# Fitting a nanobody to the helices of an HPt domain

How does a protein grip a surface where acidic side chains lie among small hydrophobic patches? It has to cover the hydrocarbon without stranding charges away from water. That is the problem posed by this mostly helical site on an HPt domain-containing protein from Aquificaceae.

Here is the target: MFSKEFEMGVGLIKRFRDTLEEIARAGSPEEAKPLIEQIKHPVFGAMAQIKVGQGPLKEEILEALAVVVSQFRELTDFAALKEAIPQVINLVEQSEKLAKEGAEQKG

And here is the starting nanobody: DVQLQASGGGSVQAGGSLRLSCVASQNISSFLVMGWYRQVPGSQRERVALIIGSLIFYAGSVEGRFTISRDNAKNSIYLQMNNLKPEDSAVYYCRALKSGEYWGQGTQVTVSS

The two are predicted to dock like this:
């Protein structure tokens, strides 16, 4: 089950999925930086909401997302950023699947 | 269903080393998360180390001393624990995430001063 805060945070990650993936595919930090600037504050907000919320895979999402947030604040390891983005997306998708399975059983 | 078998615990003196193993009943290359947790009686399980894809994360209290690794050919993950401290004494559990969450039975680590 998703708390309201967790749902909001996961929803922000999904809303900006395409831009996150574009950052992961960028050929250089210079190409990535304008994209990072477009979405960094919603992504920071997503982490804050997930931290105070409750939902499946919360700790795993926070660990991978902390890499993204760290590199959005100060881009010092572009390879780590490129690796972490798809893991955040995969974990969010798996969290939603687990939450849907719980809701259907409840339903 | 995934079965996990943890082993390698024991008793050691402070400063010693142990290596934990966890063998899965299925191919681990498809797992989203694998990791080690530990629990002292009366406390919540605490995360020790995670593998998420190719990313590796450690609890701050073990970073630099513990190393998590995987061997896909043996369907196994390992935790190398060096420079052990009495505070590391706990039951250690391995965990895997695929379609569901799976836990091993645990292995006791006891570090005496």
């Amino acid at each position: 089950m998703f708390s309201k805060e967790f749902e909001m945070g996961v929803g922000l990650i999904k809303r900006f999925r395409d831009t996150l993936e574009e950052i992961a595919r960028a050929g250089s930090p210079e190409e990535a930086k304008p994209l990072i600037e477009q979405i960094k504050h919603p992504v920071f907000g997503a982490m804050a909401q997930i931290k105070v919320g409750q939902g499946p895979l919360k700790e795993e999402i926070l660990e991978a997302l902390a890499v993204v947030v760290s590199q959005f604040r100060e881009l010092t390891d572009f390879a780590a950023l490129k690796e972490a983005i798809p893991q955040v997306i995969n974990l969010v998708e798996q969290s939603e699947k687990l939450a849907k399975e719980g809701a259907e059983q409840k339903g | 269903d995934v079965q996990l078998q943890a082993s390698g615990g024991g008793s050691v003196q402070a400063g010693g080393s142990l290596r934990l193993s966890c063998v899965a009943s299925q191919n681990i290359s498809s797992f989203l998360v694998m990791g080690w947790y530990r629990q002292v009686p009366g406390s919540q399980r605490e995360r020790v180390a995670l593998i998420i894809g190719s990313l590796i994360f450690y609890a701050g209290s073990v970073e630099g001393r513990f190393t998590i690794s995987r061997d896909n050919a043996k369907n196994s993950i390992y935790l190398q624990m060096n420079n052990l401290k009495p505070e590391d004494s706990a039951v250690y559990y391995c965990r895997a995430l695929k379609s569901g969450e799976y836990w091993g039975q645990g292995t006791q680590v006891t570090v005496s001063s």

Every structure and outcome we discuss is a computational estimate, and nothing has been measured. Numbering runs sequentially along each chain, not by an antibody scheme. In each round, a script swaps one or two binder residues in the current lead, the best design so far.

## Isoleucine 52 to tyrosine

We begin in CDR2, where the binder's Ile52 rests against target Glu60, Gln87 and Leu91. With tyrosine there, the design underperforms badly in silico and has no reliable bound pose. The ring is probably too bulky for this space between helices.

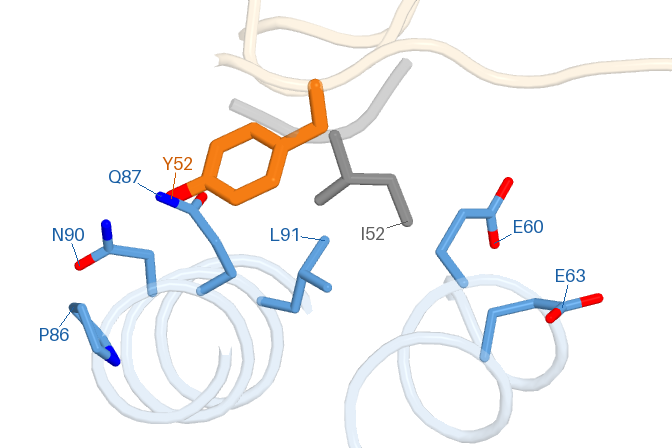
Isoleucine 52 to tyrosine, overlaid on the earlier pose, with the old side chain gray, the new one orange and target residues, including Glu60, Gln87 and Leu91, blue. Dashes in these pictures mark polar contacts in a single prediction; a bond that most other predictions lack is treated as absent in the text.

## Valine 33 to glutamate, leucine 97 to serine

Val33 in CDR1 touches target Glu60, while Leu97 in CDR3 meets target Leu57. The pair of swaps is far inferior by the score, and its placement is uncertain. Putting acid beside acid could be responsible, as could losing a hydrophobic contact.

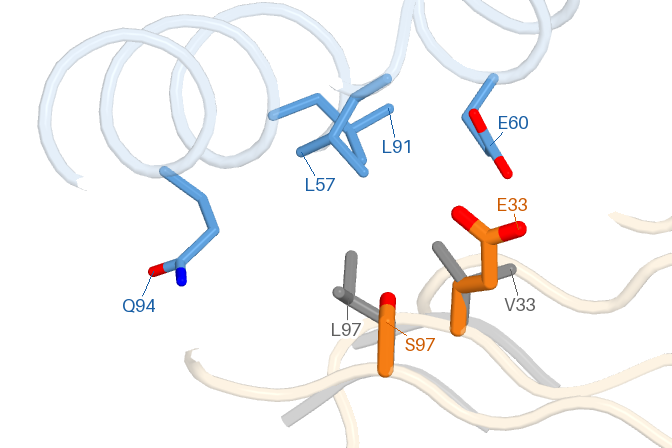
Valine 33 to glutamate and leucine 97 to serine, overlaid near target Leu57 and Glu60.

## Leucine 32 to valine, leucine 55 to tyrosine

Leu32 in CDR1 lies against target Asn90, Leu91 and Gln94, and Leu55 in CDR2 against target Glu83, Ala84 and Gln87. This variant underperforms heavily in silico, with no dependable pose. One side chain shrinks and the other grows, and we cannot separate their effects.

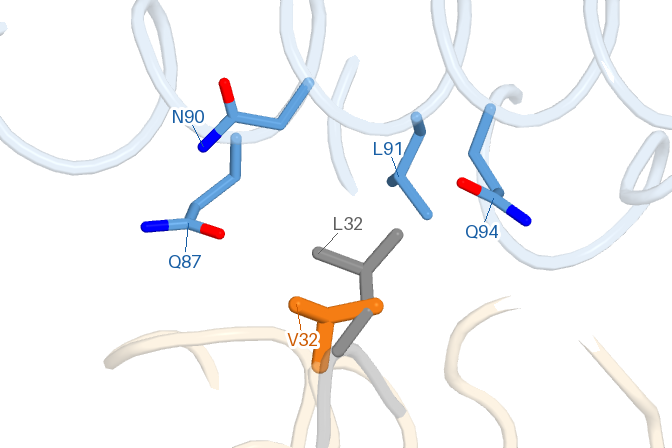
Leucine 32 to valine, overlaid near target Asn90, Leu91 and Gln94.

## Glycine 53 to histidine, leucine 97 to isoleucine

Gly53 in CDR2 only grazes target Gln87, and binder Leu97 contacts target Leu57. By the score, the result is inferior. No clear pose emerges; histidine may crowd the helix, or isoleucine's branching may fit poorly.

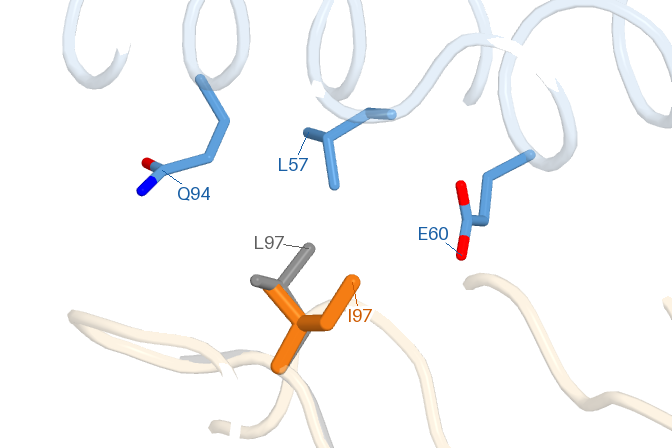
Leucine 97 to isoleucine, overlaid near target Leu57, Glu60 and Gln94.

## Phenylalanine 57 to tyrosine

Phe57 in CDR2 leans on target Glu63 and Val67, and tyrosine adds just a hydroxyl. The design is far inferior by the score and cannot be placed confidently. Perhaps the hydroxyl lacks room, or sheds water without finding a partner.

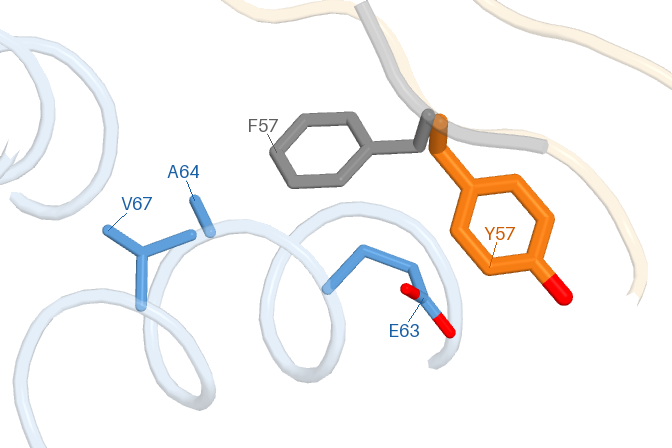
Phenylalanine 57 to tyrosine, beside target Glu63, Ala64 and Val67.

## Valine 33 to alanine

This swap trims the binder's Val33, which sits against target Glu60. It outperforms the starting design in silico and becomes the current lead. Ala33 hardly reaches that glutamate, so it may leave the acid more room for its salt bridge with binder Arg95.

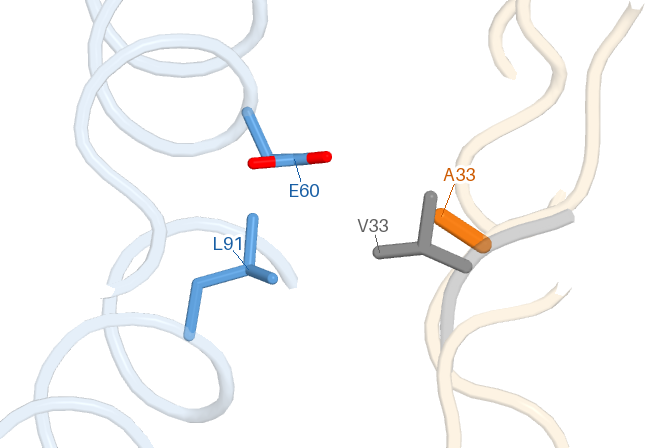
Valine 33 to alanine, beside target Glu60 and Leu91.

## Alanine 33 to arginine, leucine 55 to methionine

Binder Ala33 skims target Glu60, and binder Leu55 now rests on target Glu83 and Ala84. Changing both gives a far inferior score and no trustworthy pose. Arginine may be too large despite its complementary charge, though methionine could share the blame.

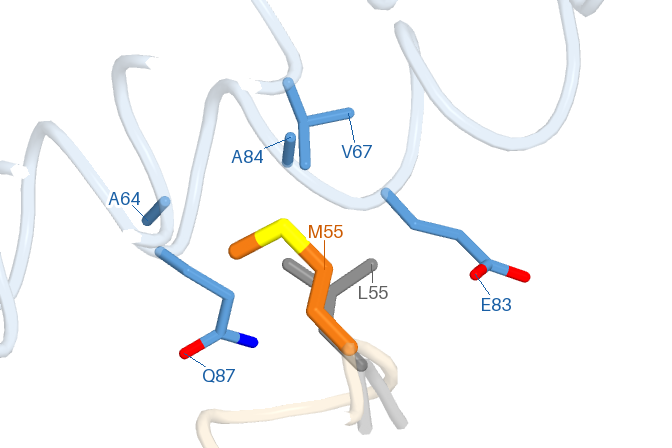
Leucine 55 to methionine, overlaid near target Val67, Glu83 and Ala84.

## Phenylalanine 57 to leucine, leucine 97 to isoleucine

The binder's Phe57 covers target Glu63 and Val67, while its Leu97 touches target Leu57 and Glu60. The variant underperforms in silico. Each new side chain keeps its glutamate neighbour but loses its hydrophobic partner, a plausible cost. Elsewhere, binder Leu55 picks up target Ala64, and framework Arg47 loses its salt bridge to target Glu59 and its packing against Glu63.

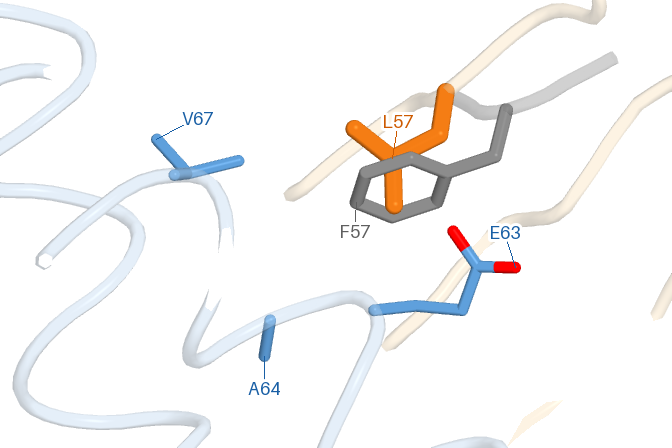
Phenylalanine 57 to leucine, beside target Glu63, Ala64 and Val67.

## Glutamate 101 to isoleucine

The binder's Glu101, in CDR3, has no lasting contact with the target. Isoleucine proves superior by the score, and we carry it forward. Ile101 reaches target Leu57 and Leu98. Burying those leucines probably outweighs the losses at binder Arg47, which gives up its bridge to target Glu59 and its packing against Glu63.

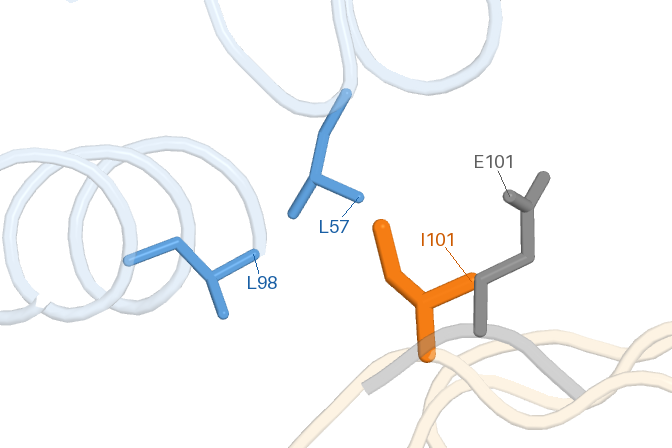
Glutamate 101 to isoleucine, beside target Leu57 and Leu98.

## Leucine 55 to phenylalanine, glycine 100 to aspartate

Binder Leu55 touches target Glu83 and Ala84, while Gly100 in CDR3 brushes target Gln94 and Leu98. Together the swaps outperform the current lead in silico, and both stay. Phe55 keeps the old contacts and adds target Val67 and Ala80, whereas Asp100 remains peripheral. The ring's wider coverage is a likely explanation, but neither swap is tested alone.

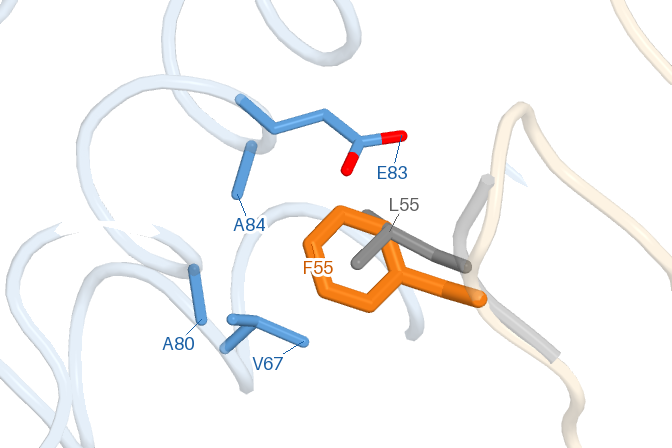
Leucine 55 to phenylalanine, beside target Val67, Ala80, Glu83 and Ala84.

## Phenylalanine 57 to arginine

Here a positive charge replaces the binder ring that lies on target Glu63 and Val67. In silico, the design underperforms by a wide margin. Arg57 does form a salt bridge with Glu63, binder Arg47 regains its bridge to target Glu59, and binder Leu32 meets target Asn90. But the contact from position 57 to Val67 disappears, suggesting that charge pairing cannot replace the ring's fit.

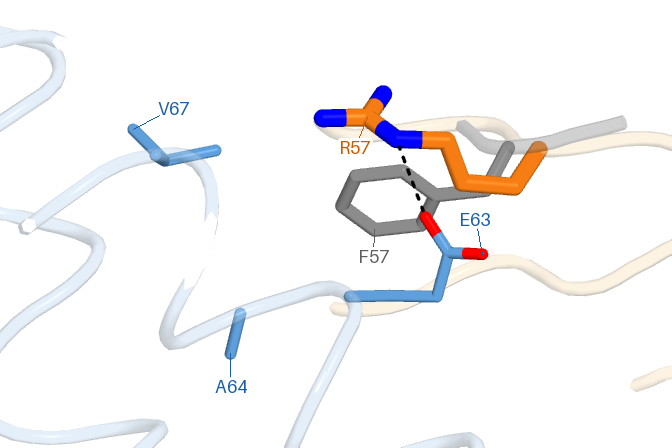
Phenylalanine 57 to arginine, beside target Glu63, Ala64 and Val67.

## Aspartate 100 to asparagine, isoleucine 101 to leucine

Binder Asp100 lightly touches target Gln94 and Leu98, and binder Ile101 sits on target Leu57 and Leu98. These conservative swaps are far inferior by the score. Leu101 keeps both leucine partners, and Asn100 grazes target Leu98 and Glu101, so the contacts do not explain the drop.

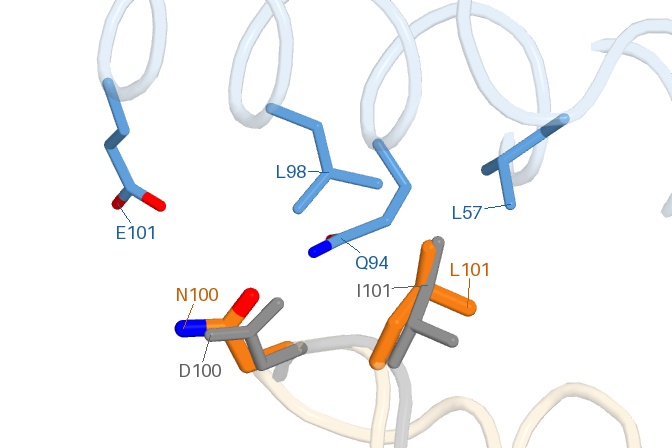
Aspartate 100 to asparagine and isoleucine 101 to leucine, beside target Leu57, Gln94, Leu98 and Glu101.

## Glycine 53 to serine

The binder's Gly53 makes only glancing contact with target Glu83 and Gln87. Serine outperforms it in silico and joins the current lead. Ser53 nestles against both residues and hydrogen-bonds to Glu83. A small donor seems to suit a gap where the earlier histidine may have been too big.

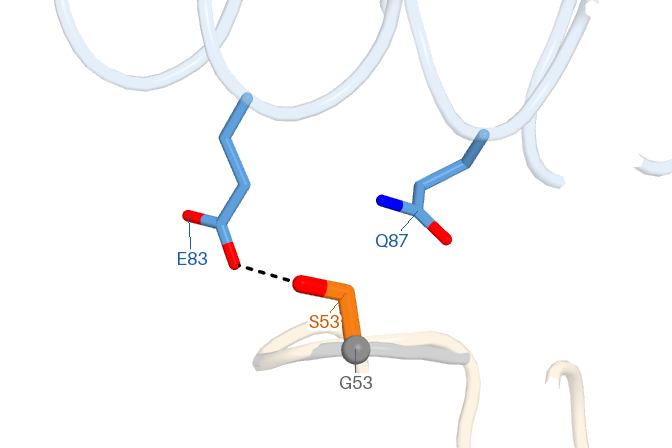
Glycine 53 to serine, beside target Glu83 and Gln87.

## Leucine 97 to tyrosine

Binder Leu97 meets target Leu57, a loop residue. Tyrosine in its place is greatly inferior by the score and leaves the pose unresolved. The spot probably favors leucine's shape, which also fits the paired swaps to serine and isoleucine.

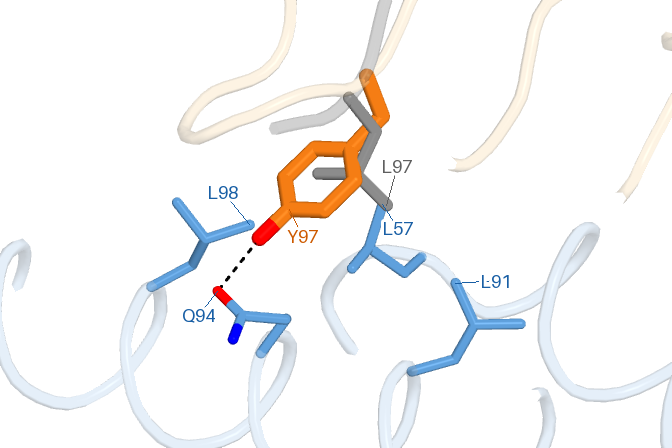
Leucine 97 to tyrosine, beside target Leu57, Leu91, Gln94 and Leu98.

## Isoleucine 28 to proline

Ile28 in CDR1 makes no consistent target contact. Proline performs about the same in silico, so isoleucine stays. The new residue also sits clear of the target, which likely explains the indifference.

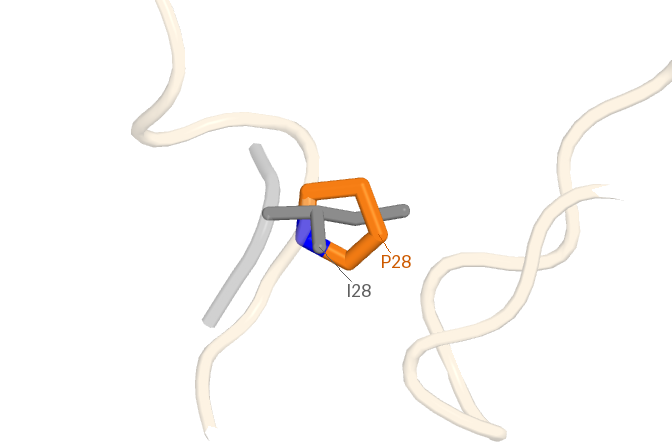
Isoleucine 28 to proline, with no target residue near enough to draw.

## Serine 99 to glycine

Ser99 in CDR3 hydrogen-bonds through its backbone to target Gln94. The swap is roughly level by the score and is not kept. Glycine preserves that bond, which needs no side chain, and an added contact between binder Leu32 and target Leu91 brings no evident gain.

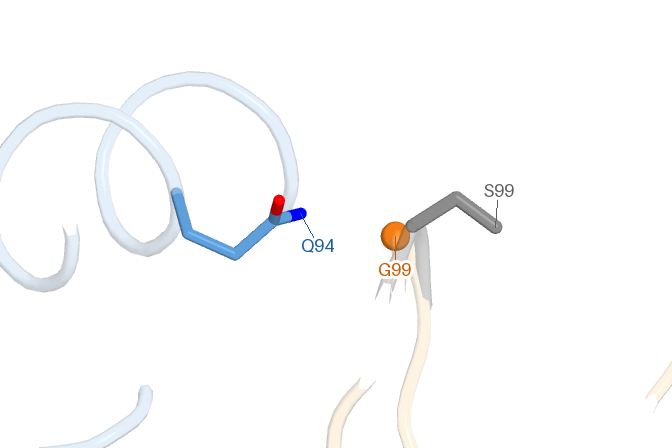
Serine 99 to glycine, beside target Gln94.

## Phenylalanine 57 to methionine

Now a flexible hydrophobic chain replaces the binder's ring over target Glu63 and Val67. It underperforms severely in silico, without a convincing pose. Hydrophobicity alone appears insufficient, and a flat, rigid face may matter.

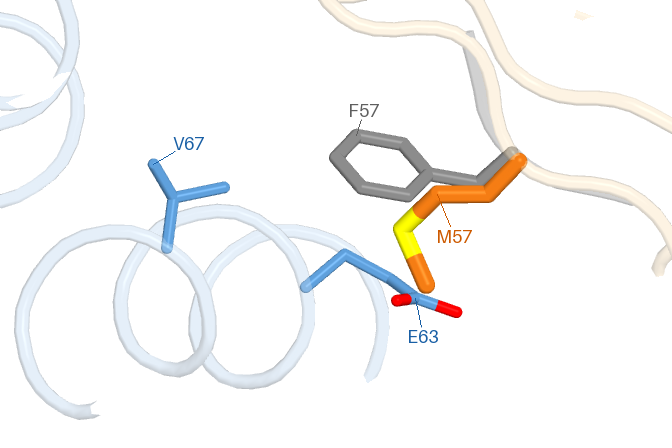
Phenylalanine 57 to methionine, overlaid near target Glu63 and Val67.

## Phenylalanine 57 to tryptophan

Tryptophan offers a larger aromatic face to the same target pair, Glu63 and Val67. By the score it is far inferior, and its docking is uncertain. Taken with tyrosine, this suggests little tolerance for a bigger or more polar ring.

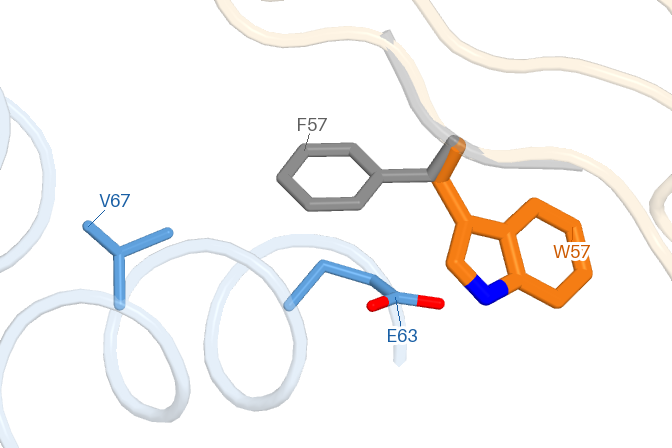
Phenylalanine 57 to tryptophan, beside target Glu63 and Val67.

## Isoleucine 56 to leucine

Ile56 lies between the two CDR2 phenylalanines but has no stable target contact. Leucine roughly ties with it in silico, leaving the current lead unchanged. It finds no partner either, presumably because this position faces away.

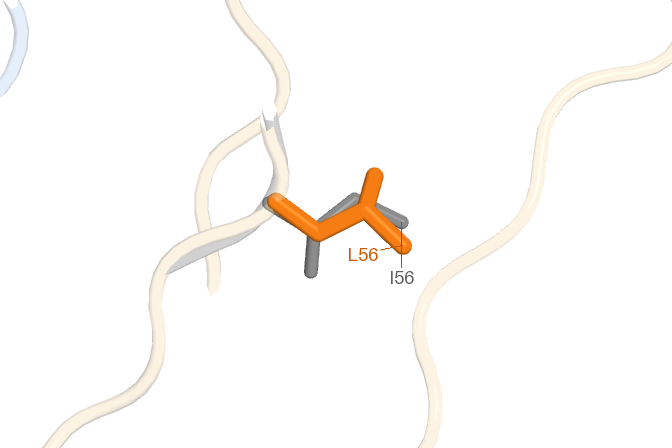
Isoleucine 56 to leucine, with no target residue near enough to draw.

## The swaps carried forward

The best design combines valine 33 to alanine, glycine 53 to serine, leucine 55 to phenylalanine, glycine 100 to aspartate and glutamate 101 to isoleucine. It far outperforms the start in silico, with a confidently predicted interface.

Its sequence is: DVQLQASGGGSVQAGGSLRLSCVASQNISSFLAMGWYRQVPGSQRERVALIISSFIFYAGSVEGRFTISRDNAKNSIYLQMNNLKPEDSAVYYCRALKSDIYWGQGTQVTVSS

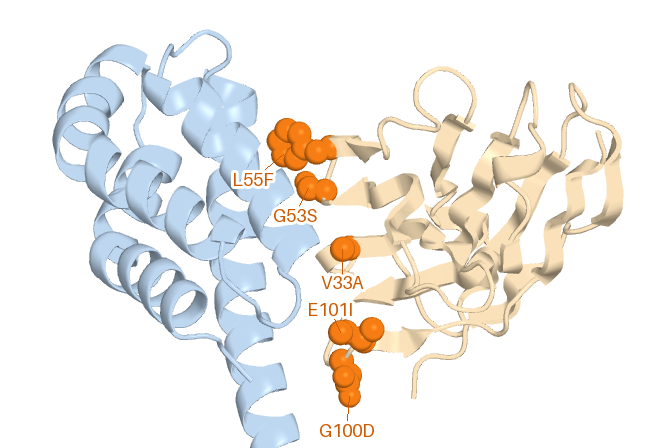
The whole final complex, with the target pale blue, the binder pale orange and the changed side chains as orange spheres.

So what does this target want? The predictions favor closely fitted hydrophobic side chains on two patches. In CDR2, Phe57 covers target Glu63 and Val67, while Phe55 spans target Val67, Ala80, Glu83 and Ala84. In CDR3, Leu97 and Ile101 share target Leu57, with Ile101 also reaching Leu98. Between the patches, binder Ile52 fits against target Glu60, Gln87 and Leu91, and a small residue is preferred at binder position 33.

For the acids, the models favor well-placed polar partners. Binder Arg47 and Arg95 pair with target Glu63 and Glu60, respectively, and binder Ser53 and Ser54 hydrogen-bond to target Glu83. The value of binder Asp100 remains uncertain, since it never changes alone and lies near the like charge of target Glu101.

The predictions argue against tyrosine at binder positions 52 and 97 and, more tentatively, against long charged residues at 33. Above all, they favor keeping the binder's Phe57, since every design that replaces it underperforms in silico, even one that gains salt bridges.